# Mutational analysis of an antibody Fv designed against an acyl carrier protein

The target is an acyl carrier protein from Streptomycetaceae: MTDQQQPAPAIHPRLRDLLVHELRIEPDALNPTSTLAAIGLDSLAEVELSVLLTEEFGTPVTEDQITGLHTLENLNRFFISTSQEG

The starting Fv, numbered sequentially along each chain, is: VH: QVQLVQSGAEVKKPGASVKVSCKASGYTFTKTYMHWVRQAPGQGLEYMGWINPKSGDTNYAQKFQGRVTMTRDTSISTVYMEVRRLRSDDTAVYYCATLTFPGLVWGQGTLVTVSS VL: DIVMTQSPSSLSASVGDRVTITCRASQNEYGLLHWYQHEPGKAPKLLIYAADNLAGGVTSRFSGSGSGTDFTLTISTLQPEDFATYYCLQAYRNSVTFGGGTKVDIK

Backbone model:
């Protein structure tokens, strides 16, 4: 039986910018279903991302919390859900 | 790190008003919404509404429209929630909460008792 | 609007039992469902984030599963300190929705 799940939202433009320009992740690697490791987010990059997201949202974000999301899709859903349009 | 500290317990008579404060620390106050949730004795959590501390915009759950006012003072990183025309069924623990990764951080709660 | 339906609303169990609580969302928009434990007199405590991730400092007796519209919290071996009310919760930007709660009582 097929799941009636909605398609994953497109990667938020600001998140894409952080990943590509700040963390130098290859744009072609940004497949939503990929693990964070598979897109090139190693442990150093996760620390750097935690700092960038902390600055972006104004609340602490830890590397362990990012690791716990596992996939780019989940990171994107987190980013969208936490973003205040502005 | 992120911490929400609420004002102390209050005892009020029916028809009065109560104003609960929630002081935030450990994050940028203006970058995340403040939510208010209450729990009456023996009941589940009940959502009351939110305030955007940057703009001051608010949104109240339908049940609380017209009786609840949320305000903020950005200079002291504090949100206020006022319930007017209190009734006995407004007796509850009132919580402020703010969204962080990965979920809400909650204040310690403020018991408001409404009795004759 | 998203409606969160928890089952059961209450249950009685013995220490050592395996307890399963379900949460159904009216639509699958975000997949970021969280589970909270609420003990009287305390702030709600995050147990599970994003359906299946154990929050820091939470005992591994708790686990979460599910995707789409159906989610499950499991307590593998119920302990005396686990008698509380459990809530599923979604937050999306400025929207917070939670279920009606499941009260777990000692048998």
């Amino acid at each position: 039986m097929t799941d009636q799940q909605q398609p994953a939202p497109a990667i938020h433009p600001r998140l894409r910018d952080l990943l590509v320009h700040e963390l130098r992740i290859e744009p072609d690697a940004l497949n939503p279903t990929s693990t964070l490791a598979a897109i090139g987010l190693d442990s150093l990059a996760e620390v750097e991302l935690s700092v960038l997201l902390t600055e972006e949202f104004g609340t602490p974000v830890t590397e362990d919390q990012i690791t716990g999301l596992h996939t780019l899709e989940n990171l994107n859903r987190f980013f969208i859900s936490t973003s205040q349009e502005g | 790190q992120v911490q929400l500290v609420q004002s102390g317990a209050e005892v009020k008579k029916p028809g009065a008003s109560v104003k609960v404060s929630c002081k935030a620390s450990g994050y940028t106050f203006t970058k995340t919404y403040m939510h208010w949730v209450r729990q009456a004795p023996g009941q589940g959590l009940e959502y009351m509404g939110w305030i955007n501390p940057k703009s001051g915009d608010t949104n109240y759950a339908q049940k609380f429209q017209g009786r609840v006012t949320m305000t903020r003072d950005t200079s002291i990183s504090t949100v206020y929630m006022e319930v007017r025309r209190l009734r006995s069924d407004d007796t509850a623990v009132y919580y402020c909460a703010t969204l962080t990764f990965p979920g809400l951080v909650w204040g310690q709660g403020t018991l408001v008792t409404v009795s004759s | 609007d998203i409606v969160m339906t928890q089952s059961p609303s209450s249950l009685s169990a013995s220490v050592g039992d395996r307890v399963t609580i379900t949460c159904r969302a009216s639509q699958n928009e975000y997949g970021l469902l969280h589970w909270y434990q609420h003990e009287p007199g305390k702030a709600p405590k995050l147990l599970i984030y994003a359906a299946d991730n154990l929050a820091g400092g939470v005992t591994s007796r708790f686990s979460g599963s599910g995707s789409g519209t159906d989610f499950t919290l499991t307590i593998s071996t119920l302990q005396p300190e686990d008698f509380a009310t459990y809530y599923c919760l979604q937050a999306y930007r400025n929207s917070v929705t939670f279920g009606g709660g499941t009260k777990v009582d000692i048998k």

All structures and outcomes described here are predictions, and none rests on a binding measurement.

## 1. Heavy T100->L and light N53->S

Together, heavy T100->L in CDR-H3 and light N53->S in CDR-L2 are computed to be strongly unfavorable. In the starting design, heavy T100 rests against target T59, while light N53 hydrogen-bonds to the target's G68 backbone and to H70. The variant cannot be placed reliably on the target, so its contacts are unknown. Leucine may crowd T59, or serine may be too short to keep the hydrogen bonds. The starting design remains the current lead.

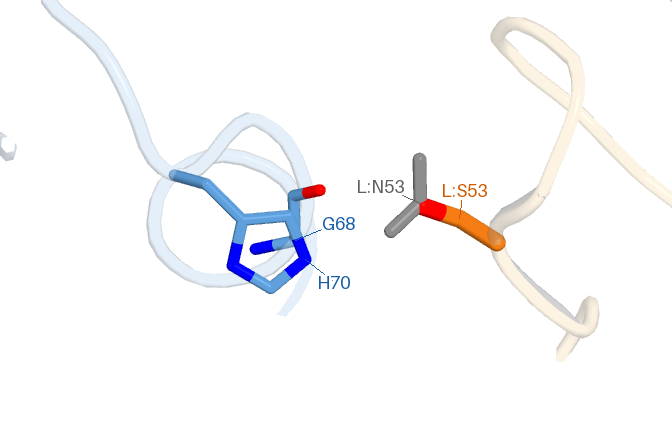
Light N53->S near target G68 and H70, with the variant laid onto the earlier pose; in the close-ups the old side chain is gray, the new one orange and the target's residues blue. Throughout, dashed lines are the polar contacts of just the one model drawn; some don't hold up in repeat predictions, and the text doesn't count them.

## 2. Heavy F101->W and light N53->R

The variant combining heavy F101->W with light N53->R is computed to be unfavorable and is set aside. Heavy F101, in CDR-H3, lies against a largely hydrophobic patch formed by target V61, Q65, L69 and F78, and its backbone hydrogen-bonds to Q65. Both replacements add bulk, and arginine also brings a charge beside target G68 and H70. No dependable binding mode emerges, and either mutation could be responsible.

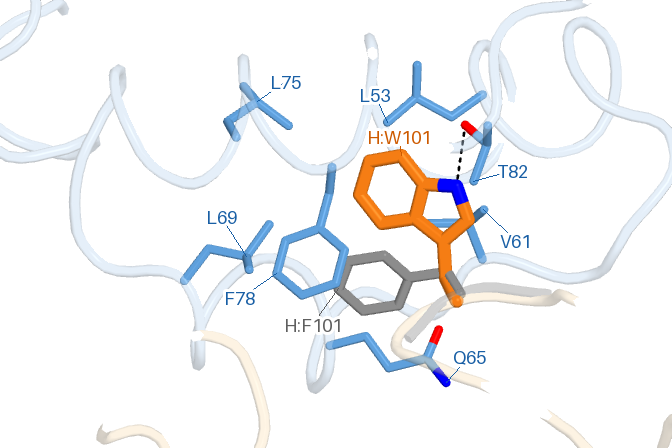
Heavy F101->W with target L53, V61, Q65, L69, L75, F78 and T82.

## 3. Light Y49->N

The framework mutation light Y49->N is computed to be neutral, and the current lead is kept. The tyrosine lies against target G68, whereas the smaller asparagine makes no lasting contact. The pose shifts: light Y30 gains target I80, while heavy Y33 leaves target Q84 and light N53 loses its hydrogen bond to target H70. The ring at position 49 thus appears dispensable.

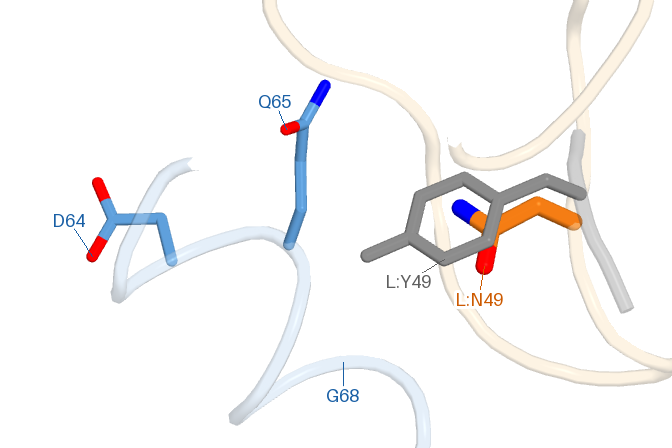
Light Y49->N with target D64, Q65 and G68.

## 4. Heavy Y27->F

Heavy Y27->F, in CDR-H1, is also computed to make no real difference and is not adopted. Phenylalanine meets target T59 just as tyrosine does, which suggests that the ring supplies this contact and the hydroxyl adds little. The backbone hydrogen bond from heavy F101 to target Q65 disappears without evident cost.

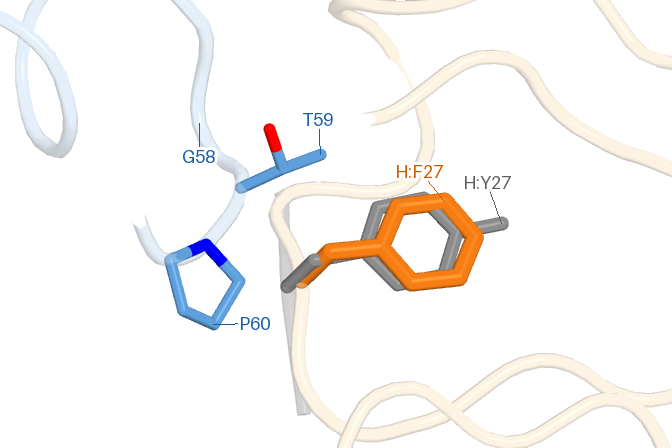
Heavy Y27->F with target G58, T59 and P60.

## 5. Light R93->K

For light R93->K in CDR-L3, the computed effect is neutral, so the current lead stands. Both residues form a backbone-to-backbone hydrogen bond with target S81, and exchanging one long cationic side chain for another adds no contact. The variant tolerates losses elsewhere, between light Y49 and target G68, light N53 and target H70, and heavy F101 and target Q65 (the backbone bond).

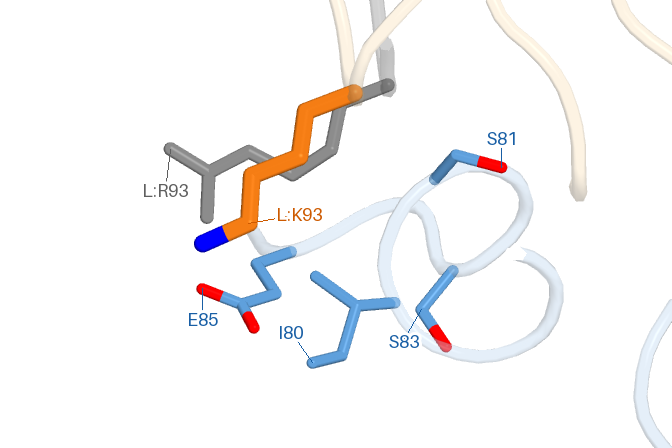
Light R93->K with target I80, S81, S83 and E85.

## 6. Light Y30->D and light R93->Y

Light Y30->D in CDR-L1, paired with light R93->Y, is computed to be favorable, and this variant becomes the current lead. Light Y93 keeps the backbone bond to target S81 and also lies along T82, S83 and Q84, where a target helix gives way to a loop. Light D30 only grazes target N74 and R77, whereas Y30 has a backbone hydrogen bond to R77. The light Y49 contact with target G68 and the light N53 bond to target H70 are lost.

The broader surface covered by the ring at 93 is a plausible source of the gain. However, an aspartate near target R77 could also help electrostatically, and neither mutation is tested alone.

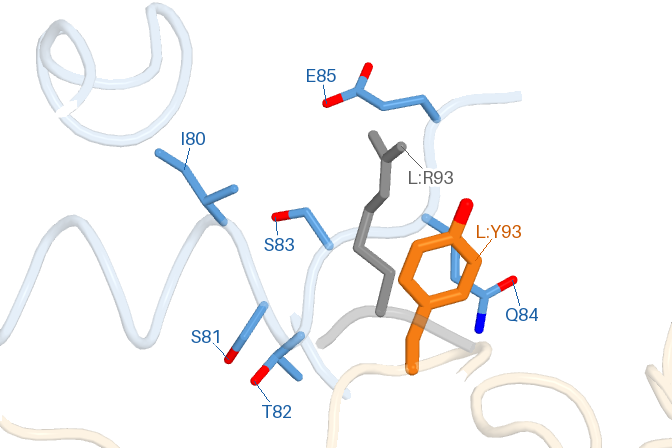
Light R93->Y with target I80, S81, T82, S83, Q84 and E85.

## 7. Light Y93->P

Light Y93->P is computed to be unfavorable, and tyrosine is retained. Proline still touches target T82 and Q84, but loses S83 and the backbone bond to S81. Having no amide hydrogen, it cannot donate a backbone hydrogen bond, and it also restricts the loop's conformation. Arginine, lysine and tyrosine all preserve the S81 bond, so its loss probably contributes, along with the missing aromatic surface. New contacts from light Y49 and A50 to target F78 do not compensate.

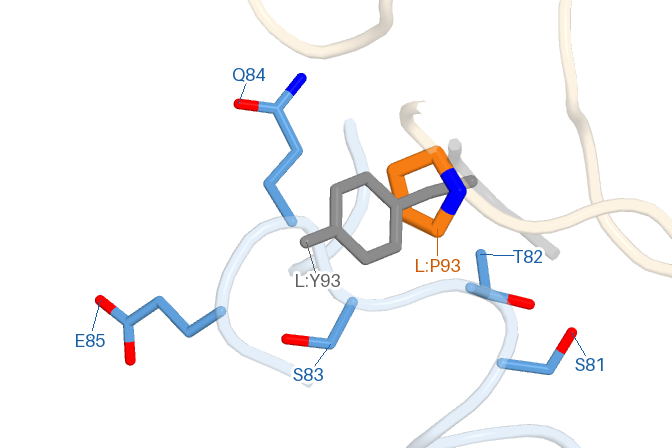
Light Y93->P with target S81, T82, S83, Q84 and E85.

## 8. Heavy T100->A

Shortening the side chain with heavy T100->A is computed to be favorable, and the mutation joins the current lead. Alanine maintains the contact with target T59, and neighboring heavy L99 now reaches target T82. Removing the branched threonine may let CDR-H3 settle more closely against the target. A preference for a small residue would also fit the leucine result in variant 1, although a second mutation confounds that comparison.

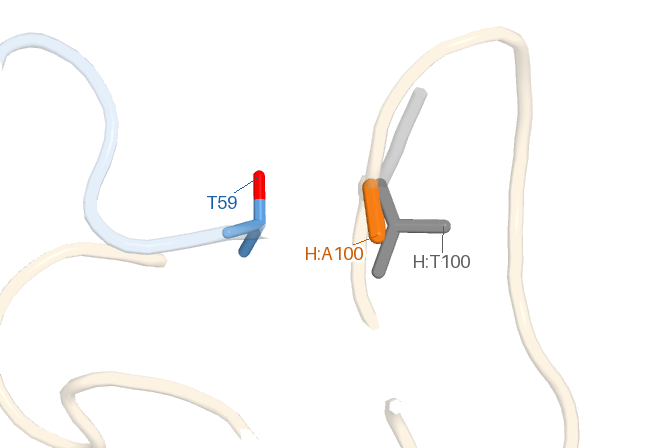
Heavy T100->A with target T59.

## 9. Heavy F101->Y

Although it adds only a hydroxyl, heavy F101->Y is computed to be strongly unfavorable and is rejected. The tyrosine keeps the backbone bond to target Q65 and the contacts with Q65, L69 and F78, but no longer reaches V61. Heavy P102 gains contact with target Q65. The likely penalty is a polar group placed in hydrophobic surroundings without a hydrogen-bonding partner. The same hydroxyl that matters little at heavy position 27 is costly here.

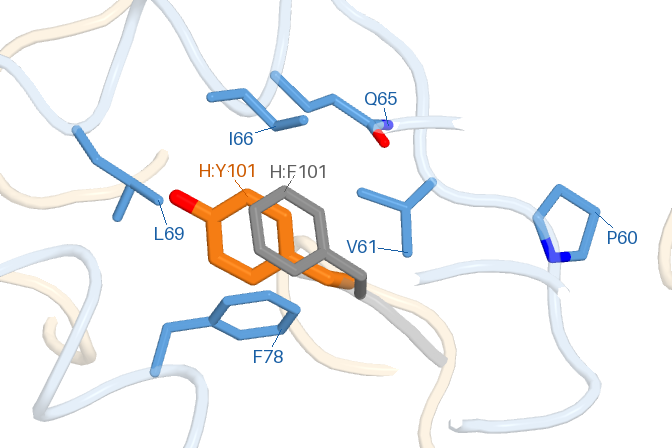
Heavy F101->Y with target P60, V61, Q65, I66, L69 and F78.

## 10. Light L32->F

The computed effect of light L32->F, in CDR-L1, is unfavorable, so leucine stays. In the current lead, L32 rests on target R77, and phenylalanine extends this to N74 and F78 on the same helix. The contacts alone do not explain the decline, though a larger, rigid ring may fit the helix surface less comfortably.

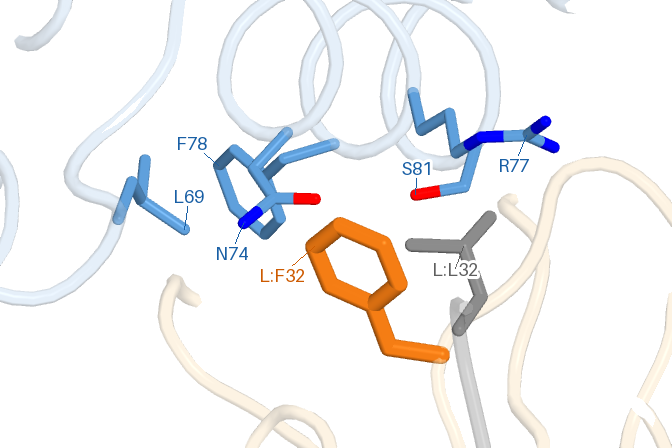
Light L32->F with target L69, N74, R77, F78 and S81.

## 11. Heavy L99->W

Heavy L99->W in CDR-H3 is computed to be strongly unfavorable, leaving the current lead unchanged. Tryptophan retains leucine's contact with target T82 and even adds a hydrogen bond to it. No lost contact accounts for the result. One possibility is that the bulky indole disturbs the loop that presents heavy F101.

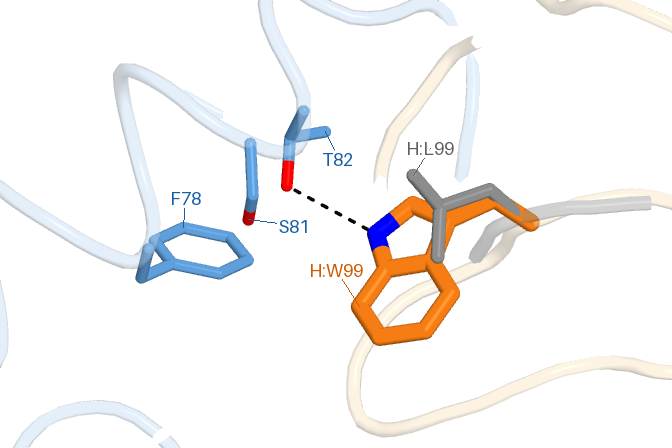
Heavy L99->W with target F78, S81 and T82.

## 12. Heavy Y27->R

Introducing heavy Y27->R is computed to be highly unfavorable, and the variant is dropped. The ring against target T59 gives way to a flexible, charged side chain, and the complex no longer has a trustworthy predicted arrangement. Since phenylalanine is tolerated, the position seems to need an aromatic ring, either to meet T59 or to support the shape of CDR-H1.

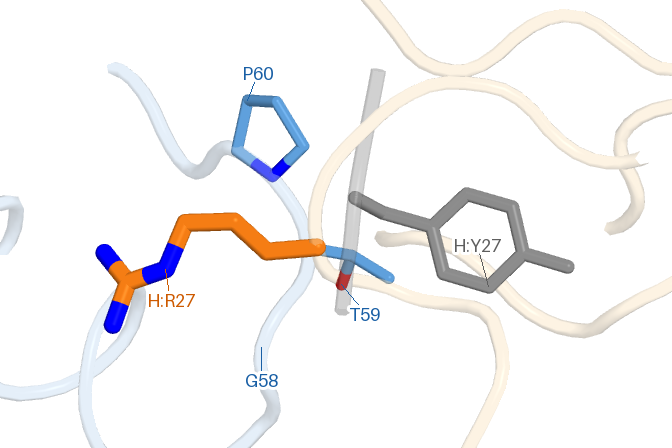
Heavy Y27->R near target G58, T59 and P60, with the variant laid onto the earlier pose.

## 13. Heavy Y27->E and heavy T32->D

Heavy Y27->E and heavy T32->D, both in CDR-H1, are jointly computed to be strongly unfavorable, and neither is kept. The Fv adopts a different pose, in which heavy E27 has no persistent partner in place of target T59. Heavy T32 only brushes target T59 and Q84, whereas D32 forms a salt bridge with target R16 and a hydrogen bond to H21, outside the original site.

The added negative charges may be poorly suited to a loop that normally sits near target E55 and E56. Loss of the ring at 27 is another candidate, and the two mutations cannot be separated.

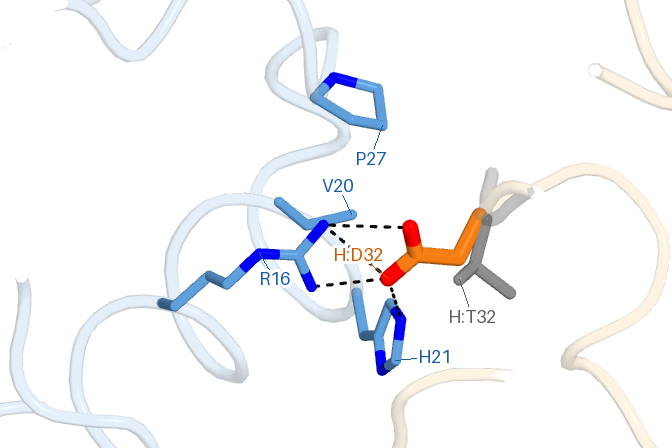
Heavy T32->D with target R16, V20, H21 and P27, with the old binder laid onto the new pose.

## 14. Light E29->F

Light E29->F in CDR-L1 is computed to be favorable, and the variant takes over as the current lead. Before the mutation, E29 has no consistent target contact, having lost the backbone hydrogen bond to R77 seen in the starting design. F29 restores that bond, while light D30 gains target P9 and light L32 gains target N74. The ring itself shows no direct packing with the target, so the benefit is probably indirect, perhaps through a loop conformation that presents the backbone and neighboring residues better.

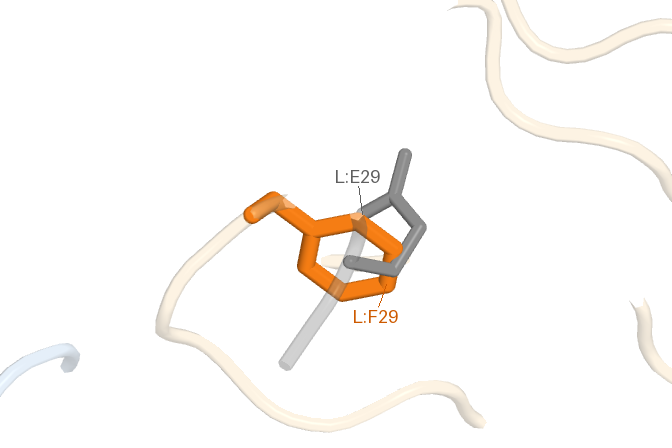
Light E29->F with the old binder laid onto the new pose, where no target residue is close enough to be drawn.

## 15. Heavy F101->W and light G31->Q

Combining heavy F101->W with light G31->Q in CDR-L1 is computed to be strongly unfavorable, and the current lead is retained. Tryptophan keeps target V61, L69, F78 and the Q65 backbone bond, extends to L53, F57 and L75, and hydrogen-bonds to T82. Light G31 only skims target R77 and S81, while Q31 hydrogen-bonds to R77. Heavy P102, light H34 and light A50 all gain target F78.

Against these additions, every contact gained in variant 14 disappears. The indole may displace the Fv, or glutamine may disfavor a loop conformation that glycine allows. In either case, a more extensive set of contacts does not yield a better design.

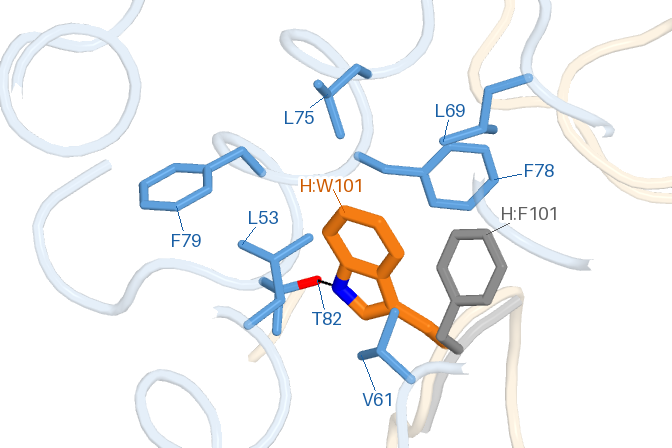
Heavy F101->W with target L53, V61, L69, L75, F78, F79 and T82.

## 16. Light N28->D and light G31->Q

The CDR-L1 pair light N28->D and light G31->Q is computed to be highly unfavorable and is discarded. Light N28 rests against target Q6, whereas D28 only skirts Q4 to Q6 and R77. Light Q31 makes glancing contact with target L69, H70 and N74. Light F29 and D30 both lose their backbone bonds to target R77. D30 also trades target P9 for contact with R77 and comes close to the like-charged E73, while light Y93 gains contact with target S81.

Charge repulsion and a rearranged loop are both plausible causes. Both variants containing light Q31 lose the F29 bond to R77, which suggests a role for glycine, although G31->Q is never tested alone.

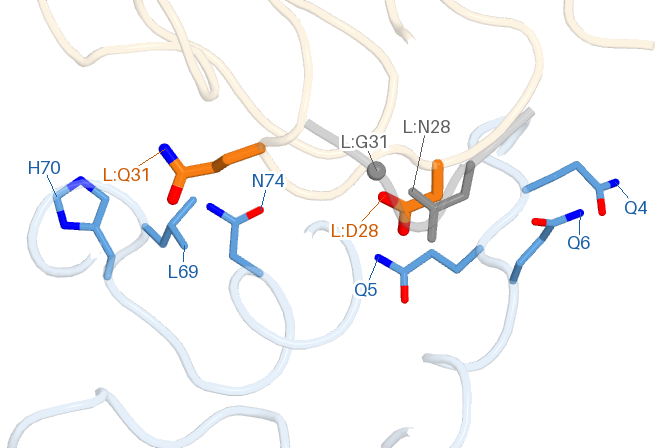
Light N28->D and G31->Q with target Q4, Q5, Q6, L69, H70 and N74, with the old binder laid onto the new pose.

## The resulting design and the target's preferences

The best design is variant 14, which carries heavy T100->A and light E29->F, Y30->D and R93->Y. It is computed to be far more favorable than the starting design, and its interface is predicted with confidence.

Its sequence is: VH: QVQLVQSGAEVKKPGASVKVSCKASGYTFTKTYMHWVRQAPGQGLEYMGWINPKSGDTNYAQKFQGRVTMTRDTSISTVYMEVRRLRSDDTAVYYCATLAFPGLVWGQGTLVTVSS VL: DIVMTQSPSSLSASVGDRVTITCRASQNFDGLLHWYQHEPGKAPKLLIYAADNLAGGVTSRFSGSGSGTDFTLTISTLQPEDFATYYCLQAYYNSVTFGGGTKVDIK

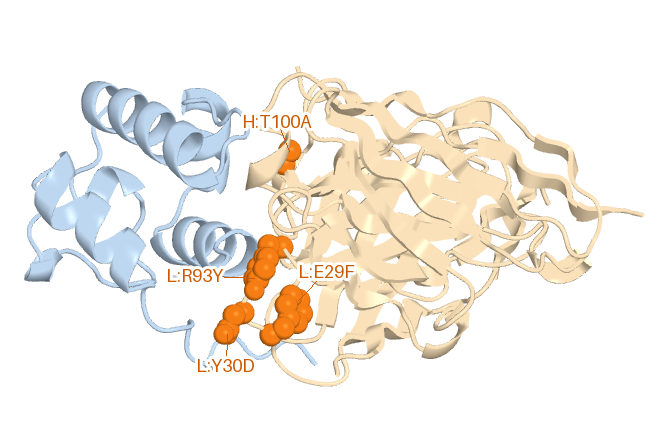
The whole final complex, with the target in pale blue, the binder in pale orange and the side chains that differ from the start as orange spheres.

In the heavy chain, the predictions favor phenylalanine at 101, against target V61, Q65, L69 and F78, flanked by a small alanine at 100 and leucine at 99. The target's G58 to P60 loop is met by heavy V2, a backbone hydrogen bond from heavy T28, and an aromatic ring at heavy 27, where tyrosine and phenylalanine serve about equally.

In the light chain, they favor a CDR-L1 whose backbone hydrogen-bonds to target R77, with phenylalanine at 29 and leucine at 32, and probably glycine at 31. Light 93 is best served by a residue that keeps the backbone bond to target S81. Tyrosine does so while covering T82 to Q84, although its benefit is seen only together with light D30. The light Y49 contact with target G68 and the light N53 bond to target H70 appear expendable.

The predictions disfavor a hydroxyl on heavy F101, arginine at heavy 27, proline at light 93, and bulky aromatics at heavy 99 or light 32. Tryptophan at heavy 101, glutamine at light 31 and added acids in CDR-H1 or at light 28 also warrant caution, though they appear only in paired mutations. Overall, the models favor closely fitting side chains and preserved backbone hydrogen bonds over bulk that merely touches more of the target.